# Substitutions in a minibinder against a Nocardia plasmid activator

The target was the plasmid replication, integration and excision activator from Nocardia.

Target sequence: MALKDVWFRPEFGEAFPMGLLLMGAVEPMTEFSRDRNAPKRQKVDLDDDGNGTGKRLWKGTVMDPSGMGAKNASFDVTFVADVAPVPSADALSPNVYPVVLEGLQIKPRVVGNGEFKSIGWYIRATGIVGDTSGAKQAPADVPSSRPARDGKAAA

Starting binder sequence: NSLSLSELIEILNELIYSNKFDEAWKLLEKVLEDADDPNDKSFKKLIAQLKKILEEIEEEKKKQ

The predicted pose of the binder on its target:
Amino acid sequence: MALKDVWFRPEFGEAFPMGLLLMGAVEPMTEFSRDRNAPKRQKVDLDDDGNGTGKRLWKGTVMDPSGMGAKNASFDVTFVADVAPVPSADALSPNVYPVVLEGLQIKPRVVGNGEFKSIGWYIRATGIVGDTSGAKQAPADVPSSRPARDGKAAA
Amino acid sequence: NSLSLSELIEILNELIYSNKFDEAWKLLEKVLEDADDPNDKSFKKLIAQLKKILEEIEEEKKKQ
């Protein structure tokens, strides 16, 4: 088997020893529609066969301070989460937040074009450390009324 | 002298920009030989994937 499409799960501090800066807000990843009057639908983590988590997909743009002077210091992170991740730290400057990613997965890729091709990353995460905006997805503490396998959908 | 993953990629990209592909390849081999855990299969796969990416970039630059 060739070594393609393999995701790696490093510790955040090992992958990004100088941390990451989130630039702006995390935005929903929406499906493209030619009909500008159609409701915008957020992408979910499911393929056409139903494989995946089913959670919503979000996009954040981050910058790695250790890559200052490199052409690919800024890149996108795909978040797989039920609600938009929110940075917990104070901004360093307007719309620039230090973040630590939860559930980090990375995959190397070719980026750039022509003579400026180089190694970059595909990056996924499940959240931002310290973010409590979506933390209350725990099942009820009763025998859950066992969200019985029949899909008790109490929100 | 272990390198972080971020430092490794930064050095590799400098070597790629300078067309020093043999040096980049040797760096990947040395990093694999110097690995703290020689049984870390995930790390071995990462290095192999980086080697394939390096070859891809080198081949594409030769077609310029």
């Amino acid at each position: 088997m060739a070594l393609k499409d393999v995701w790696f799960r490093p510790e955040f501090g090992e992958a990004f020893p100088m941390g990451l800066l989130l630039m702006g807000a995390v935005e929903p990843m929406t499906e493209f529609s030619r009909d500008r009057n159609a409701p915008k639908r957020q992408k979910v983590d499911l393929d056409d066969d139903g494989n995946g988590t089913g959670k919503r997909l979000w996009k954040g743009t981050v910058m790695d301070p250790s890559g200052m002077g490199a052409k690919n210091a800024s890149f996108d992170v795909t978040f797989v989460a039920d609600v938009a991740p929110v940075p917990s730290a104070d901004a360093l400057s307007p719309n620039v937040y230090p973040v630590v990613l939860e559930g980090l997965q990375i995959k190397p890729r070719v980026v750039g074009n022509g003579e400026f091709k180089s190694i970059g990353w595909y990056i996924r995460a499940t959240g931002i450390v310290g973010d409590t905006s979506g933390a209350k997805q725990a099942p009820a503490d009763v025998p859950s009324s066992r969200p019985a396998r029949d899909g008790k959908a109490a929100a | 002298n272990s390198l972080s993953l971020s430092e490794l990629i930064e050095i590799l990209n400098e070597l790629i920009y300078s067309n020093k592909f043999d040096e980049a390849w040797k760096l990947l081999e040395k990093v694999l030989e110097d690995a703290d855990d020689p049984n870390d299969k995930s790390f071995k796969k990462l290095i192999a994937q980086l080697k394939k990416i390096l070859e891809e970039i080198e081949e594409e630059k030769k077609k310029q």

Every structure and outcome described here was predicted by a model, and none was measured in an experiment.

## p.Glu60Asp

Glu60, in the binder's third helix, lay against the target's Lys117 and formed a salt bridge with it. The mutant with the shorter aspartate was predicted to associate about as readily as its parent, the starting design, which was retained. Asp60 kept the salt bridge but lost the packing, suggesting that either acid could reach the lysine.

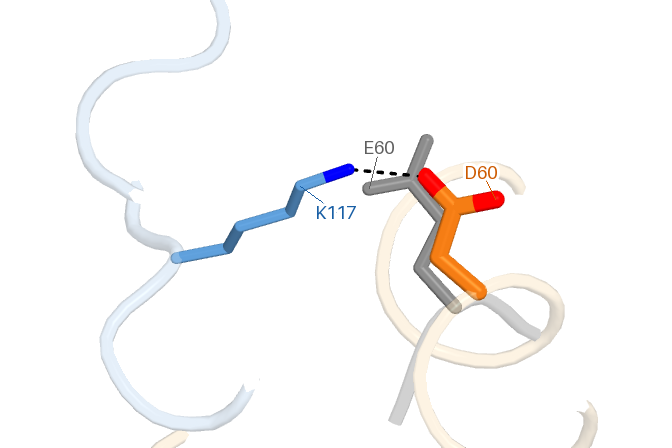
The p.Glu60Asp site beside Lys117, with the old side chain in gray, the new one in orange and the target's residue in blue. In every panel, a dashed line is a polar contact in that particular model; the text counts only contacts that most of the models share.

## p.Lys45Ile and p.Ile53Val

In the same binder helix, Lys45 touched the target's Phe8, and Ile53 rested on its strand residues Pro108, Arg109 and Val110. Together, the substitutions produced much tighter predicted binding, and this mutant became the parent.

Ile45 met the target's Val6 instead, while Val53 kept the same partners with one less carbon. The binder's Tyr17 also gained a hydrogen bond to target Ser118. A nonpolar residue at 45 and a smaller one at 53 may have seated the helix better, but their contributions could not be separated.

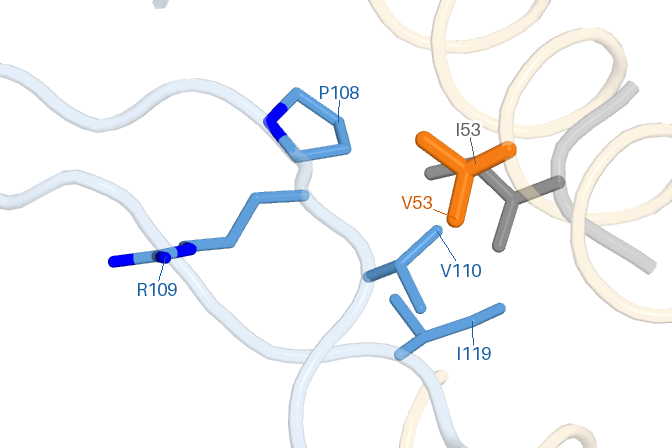
The p.Ile53Val site with target Pro108, Arg109, Val110 and Ile119.

## p.Leu5Ile and p.Leu50Ala

Leu5, in the binder's first helix, nestled among target Phe8, Pro10, Ala15 and Trp121. Leu50, in the third, touched target Pro108 and Ile119. The model suggested that the pair greatly hindered recognition, so the parent stayed.

Ile5 no longer reached Pro10, and Ala50 no longer reached Ile119. Isoleucine branches closer to the backbone than leucine, and alanine is much smaller, so either could have left hydrophobic surface poorly covered.

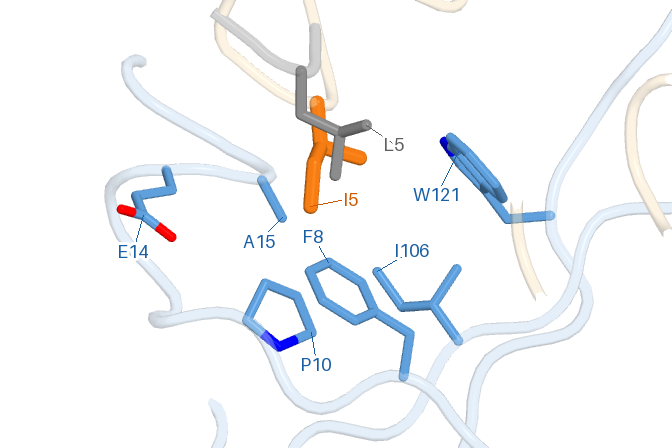
The p.Leu5Ile site with target Phe8, Pro10, Glu14, Ala15, Ile106 and Trp121.

## p.Leu50Ser and p.Ile57Val

This mutant replaced the binder's Leu50, on target Pro108 and Ile119, along with Ile57, which lay farther down the helix against target Val110, Lys117 and Ser118. The substitutions were predicted to weaken binding and were not kept.

Ser50 lost Ile119, Val57 lost Lys117, and the binder shifted, making new hydrogen bonds near its amino terminus. These apparently did not make up for the reduced nonpolar bulk. As with alanine, a small residue at 50 failed to reach Ile119.

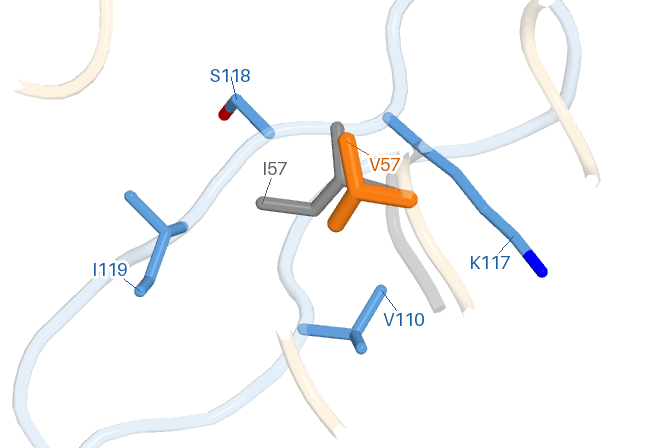
The p.Ile57Val site with target Val110, Lys117, Ser118 and Ile119.

## p.Leu3Glu and p.Tyr17Phe

The binder's Leu3 sat in a loop without a steady target contact. Its Tyr17, in the first helix, touched target Phe116 and Ser118 and hydrogen-bonded to the serine. The pair amounted to a downgrade in predicted binding, and the parent was retained.

Phe17 kept both neighbors but had no hydroxyl for the hydrogen bond. That loss was a plausible cause, although Glu3, also out of steady contact, could have acted indirectly.

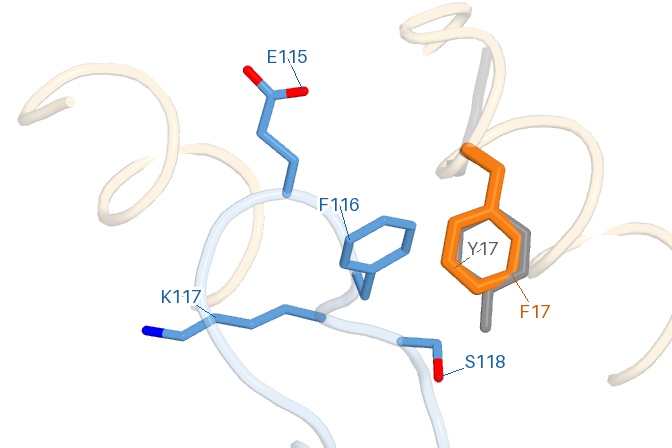
The p.Tyr17Phe site with target Glu115, Phe116, Lys117 and Ser118, shown with the old binder laid onto the new pose.

## p.Ser6Arg

Ser6, in the binder's first helix, rested against Pro17 in a target loop. The arginine mutant was expected to associate less readily than the parent and was set aside. Arg6 still touched Pro17, so the contacts did not explain the decline. A long, charged side chain may simply have been harder to accommodate there.

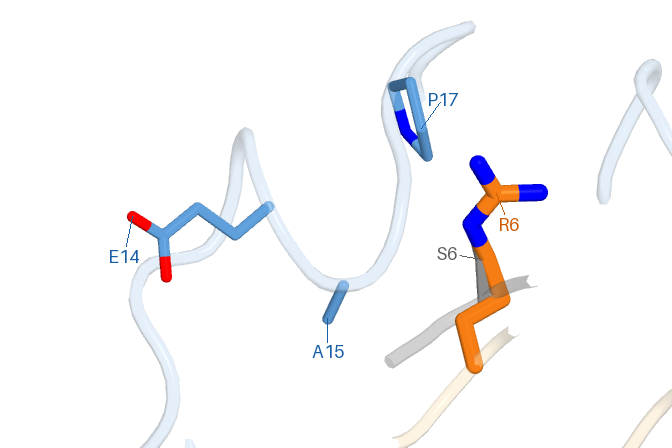
The p.Ser6Arg site with target Glu14, Ala15 and Pro17.

## p.Ser42Pro and p.Lys52Glu

Both positions lay in the binder's third helix, where Ser42 only grazed target Phe8 and Lys52 had no steady partner. The substitutions produced tighter predicted binding, and the mutant became the new parent.

Pro42 settled against Phe8, and Glu52 against the target's Leu3. Proline offers a nonpolar ring to an aromatic neighbor and is often tolerated near the start of a helix, while glutamate can lay its carbon stem against a leucine. Either might have supplied the gain.

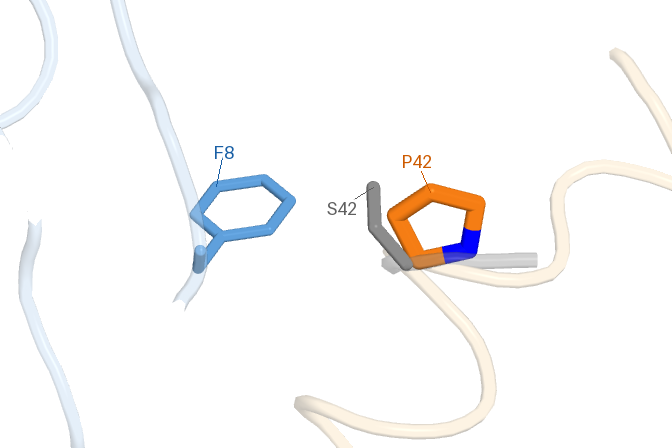
The p.Ser42Pro site with target Phe8.

## p.Glu52Arg and p.Glu56Gln

The binder's Glu52 touched target Leu3, and Glu56, a turn farther along, touched target Val110. The model suggested that replacing both hindered recognition, so both glutamates stayed.

Gln56 kept its contact, but Arg52 hardly reached Leu3, much like the earlier lysine. Position 52 may have suited a positive side chain poorly, although the mutant also lost the negative charge at 56.

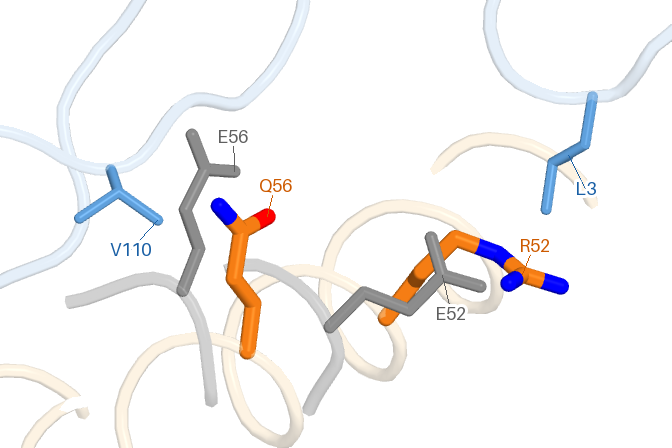
The p.Glu52Arg and p.Glu56Gln sites with target Leu3 and Val110.

## p.Glu52Met and p.Val53Trp

Here the binder's Glu52, on target Leu3, was replaced along with Val53, which sat on target Pro108, Arg109 and Val110. The pair was predicted to weaken binding sharply and was dropped.

Met52 touched both Leu3 and Lys4 of the target. Trp53 hydrogen-bonded to the backbone of Pro108 but lost Arg109, and the binder's Glu56 came away from Val110. The bulky indole may have propped the helix off the strand, though the methionine could also have contributed.

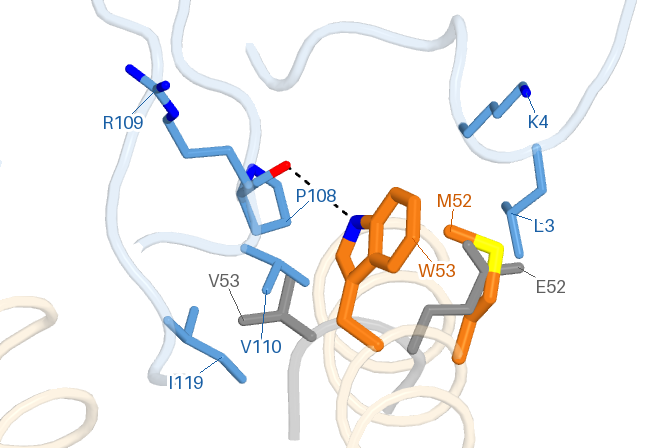
The p.Glu52Met and p.Val53Trp sites with target Leu3, Lys4, Pro108, Arg109, Val110 and Ile119.

## p.Asn13Ile

Asn13, in the binder's first helix, lay against target Ser118 and Ile119 and hydrogen-bonded to the backbone of Ile119. Isoleucine proved a large downgrade in predicted binding, and the parent stood.

Ile13 made only glancing contact with those residues, and the binder's Leu5 lost target Pro10, Glu14 and Ala15. An exposed strand backbone needs a polar partner, which a hydrocarbon side chain cannot provide. The asparagine's hydrogen bond probably helped to position the whole helix.

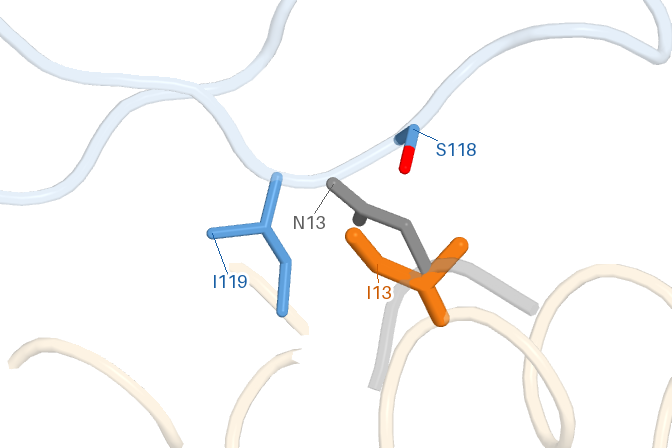
The p.Asn13Ile site with target Ser118 and Ile119.

## p.Ile9Met

Ile9, a turn earlier in that binder helix, touched the target's Trp121. The methionine mutant was predicted to associate more readily and became the parent.

Met9 reached both Trp121 and Ile119, and the binder's Val53 also gained contact with Ile119. The longer, unbranched side chain probably fitted the space between these hydrophobic strand residues better than the stiffer isoleucine had.

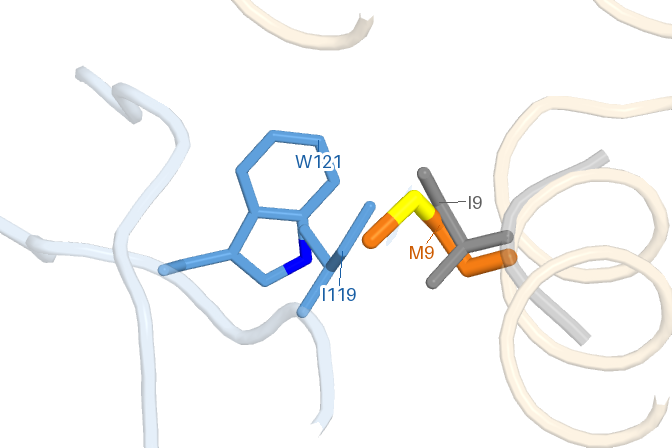
The p.Ile9Met site with target Ile119 and Trp121.

## p.Ser6Arg and p.Lys26Ala

The binder's Ser6 still rested on target Pro17, while Lys26, in its second helix, made no steady target contact. The substitutions produced weaker predicted binding and were not carried forward.

Arg6 kept Pro17 and added a hydrogen bond to target Ser66, but the neighboring Leu5 lost target Pro10 and Glu14. Ala26 remained out of contact. Since arginine had also fared worse alone, it was the likelier cause.

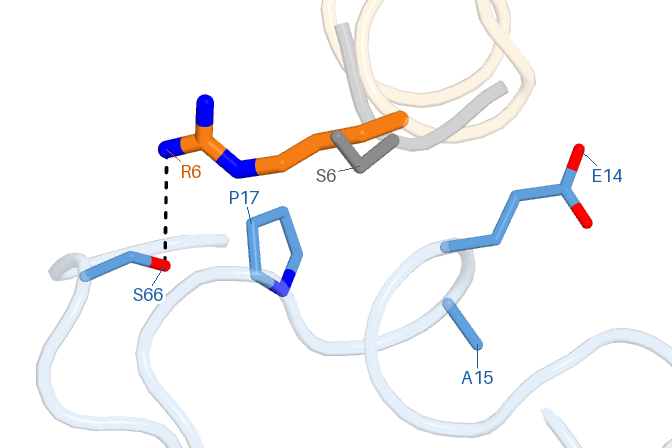
The p.Ser6Arg site with target Glu14, Ala15, Pro17 and Ser66.

## p.Leu5Pro

In this parent, the binder's Leu5 was surrounded by target Phe8, Pro10, Glu14, Ala15 and Trp121. The model suggested that proline severely hindered recognition, so leucine was retained.

Pro5 kept Ala15 and Trp121 and picked up target Ile106, but lost Phe8, Pro10 and Glu14. Its compact ring probably could not fill the site as leucine did. Unlike the earlier isoleucine substitution, this one was made alone and showed that position 5 mattered in its own right.

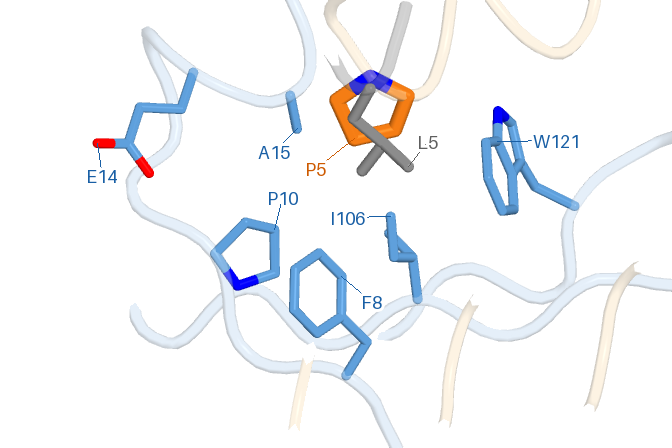
The p.Leu5Pro site with target Phe8, Pro10, Glu14, Ala15, Ile106 and Trp121.

## p.Leu5Pro and p.Ser6Arg

This mutant changed both the binder's Leu5, in the site around target Phe8 and Trp121, and Ser6, beside target Pro17. The combination was predicted to weaken binding greatly, and the parent stayed.

Pro5 touched target Phe8, Ile106 and Trp121 but lost Pro10, Glu14 and Ala15. Arg6 left Pro17 for a salt bridge with target Asp64 and a hydrogen bond to Ser66. These polar links evidently could not offset the loss of leucine's fit.

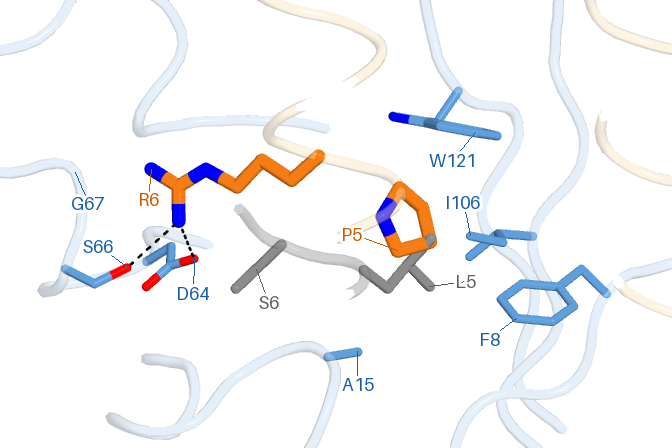
The p.Leu5Pro and p.Ser6Arg sites with target Phe8, Ala15, Asp64, Ser66, Gly67, Ile106 and Trp121.

## p.Asp40Met and p.Glu60Asp

Asp40 lay in a binder loop with no steady target partner, and Glu60 was paired with target Lys117. The substitutions were about neutral for predicted binding, leaving the parent in place.

Met40 also stayed out of contact, while Asp60 kept both the packing and the salt bridge. Once again, the length of the acid at 60 seemed to matter little.

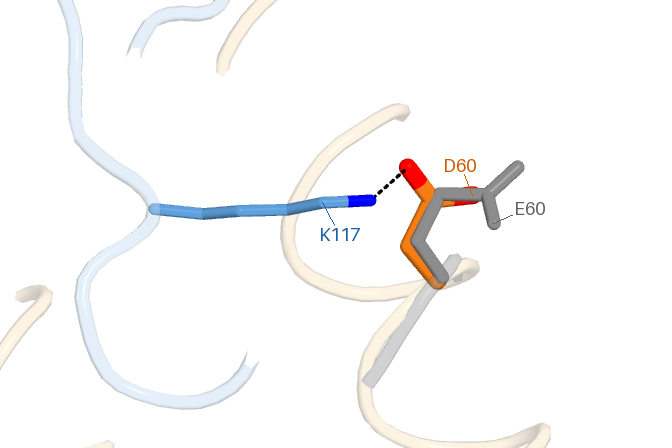
The p.Glu60Asp site with target Lys117.

## p.Leu5Asn and p.Gln49Val

The binder's Leu5 filled the site around target Phe8 and Trp121. Gln49, in its third helix, touched target Leu3 and Pro108 and hydrogen-bonded to the backbone of target Leu3 and Val6. The mutant was expected to associate far less readily and was discarded.

Asn5 had no steady contact at all. Val49 touched target Leu3, Lys4 and Pro108 but made no hydrogen bonds. A polar residue had entered a largely hydrophobic site and a nonpolar one had replaced a backbone partner, so both were plausible causes.

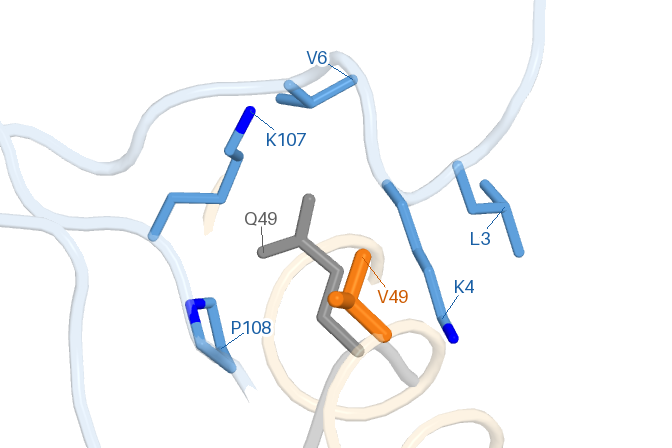
The p.Gln49Val site with target Leu3, Lys4, Val6, Lys107 and Pro108.

## p.Met9Ile and p.Val53Met

The binder's Met9 spanned target Ile119 and Trp121, and Val53 sat on target Pro108, Arg109, Val110 and Ile119. The substitutions produced much weaker predicted binding and were not kept.

Both new residues retained those partners, but the binder's Leu5, Ser6 and Tyr17 lost target Glu14, Pro17 and Phe116, respectively. Restoring Ile9 undid an earlier gain, and the larger Met53 may have added crowding that disturbed the first helix.

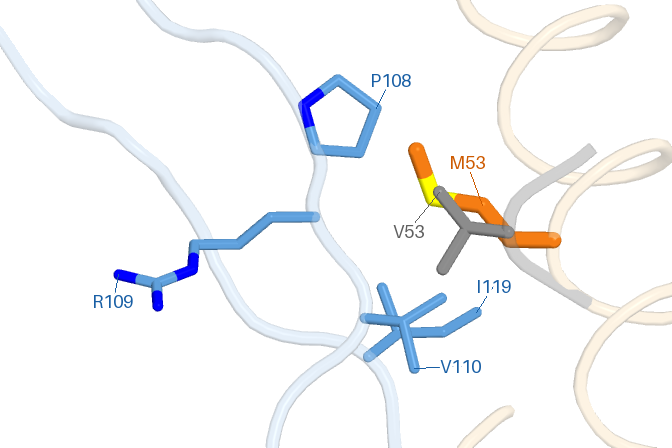
The p.Val53Met site with target Pro108, Arg109, Val110 and Ile119.

## p.Leu46Met and p.Gln49Tyr

Leu46, in the binder's third helix, touched target Phe8, Pro108 and Trp121, while Gln49 held the backbone of target Leu3 and Val6. The model suggested that the pair strongly hindered recognition, and the parent was retained.

Met46 lost Pro108. Tyr49 touched target Leu3, Lys4, Lys107 and Pro108, but traded glutamine's hydrogen bonds for a bond to the backbone of Lys4. Broader contact may have been a poor substitute for an amide that can both donate and accept, though Met46 could have shared the responsibility.

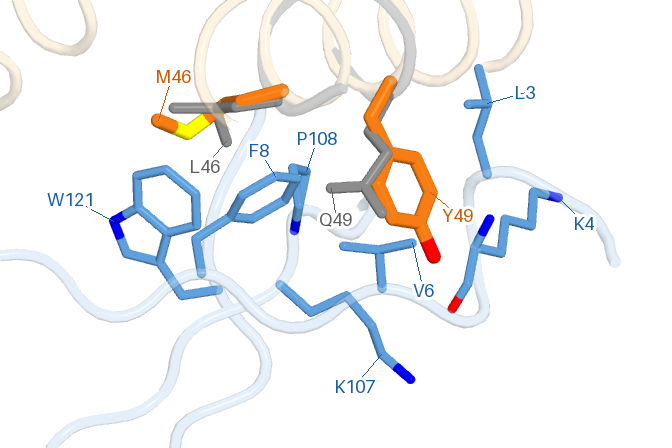
The p.Leu46Met and p.Gln49Tyr sites with target Leu3, Lys4, Val6, Phe8, Lys107, Pro108 and Trp121.

## p.Val53Met and p.Lys61Arg

The binder's Val53, on target Pro108 to Val110 and Ile119, was replaced along with Lys61, which lay against target Glu115 and hydrogen-bonded to its backbone. The pair was predicted to weaken binding substantially and was dropped.

Met53 kept its partners, and Arg61 kept the hydrogen bond but not the packing. The binder's Leu5 lost target Glu14 and Trp121, and Ser6 lost Pro17. Every mutant with methionine or tryptophan at 53 had now fared far worse, suggesting limited room, although none had changed that position alone.

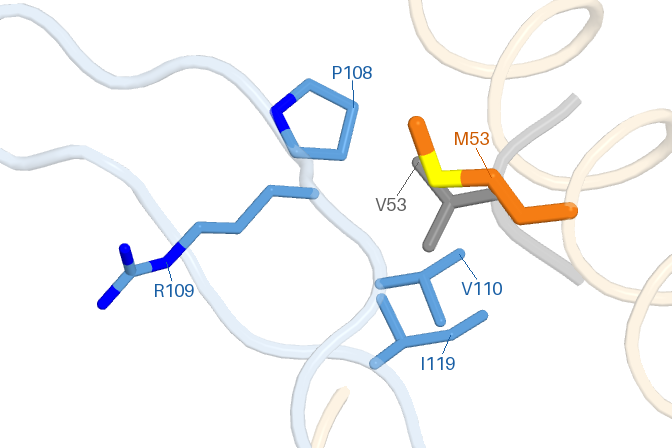
The p.Val53Met site with target Pro108, Arg109, Val110 and Ile119.

## The final design

The best design carried p.Ile9Met, p.Ser42Pro, p.Lys45Ile, p.Lys52Glu and p.Ile53Val. It was predicted to bind far better than the starting design, with a confidently modelled interface.

Final binder sequence: NSLSLSELMEILNELIYSNKFDEAWKLLEKVLEDADDPNDKPFKILIAQLKEVLEEIEEEKKKQ

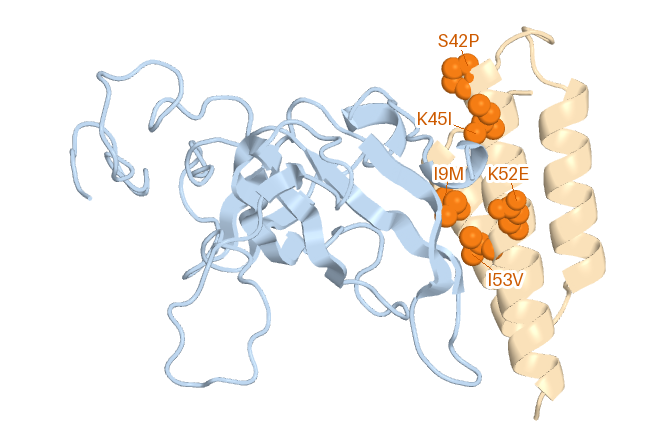
The whole final complex, with the target in pale blue, the binder in pale orange and the side chains that differ from the start as orange spheres.

## What this target wanted from a binder

The predictions favored well-fitted nonpolar side chains from the binder's first and third helices over the target's Phe8, Pro108, Val110, Ile119 and Trp121. The clearest cases were leucine at 5 and methionine at 9. Paired substitutions gave less direct support for Leu46, Leu50, Ile57 and a compact valine at 53, and for Pro42, Ile45 and Glu52 against the target's amino-terminal stretch.

They also favored polar side chains facing the target's backbone, above all Asn13 at Ile119 and probably Gln49 at Leu3 and Val6. Tyrosine seemed preferable to phenylalanine at 17, although its hydrogen bond was absent from the final model. Either acid served at 60, opposite target Lys117.

The changes to avoid, on these predictions, were replacing Leu5 or Asn13, putting arginine at 6 and, less certainly, shrinking 50 or enlarging 53. New contacts and hydrogen bonds appeared in several mutants that fared worse, so preserving the fit of both helices seemed to matter more than adding interactions.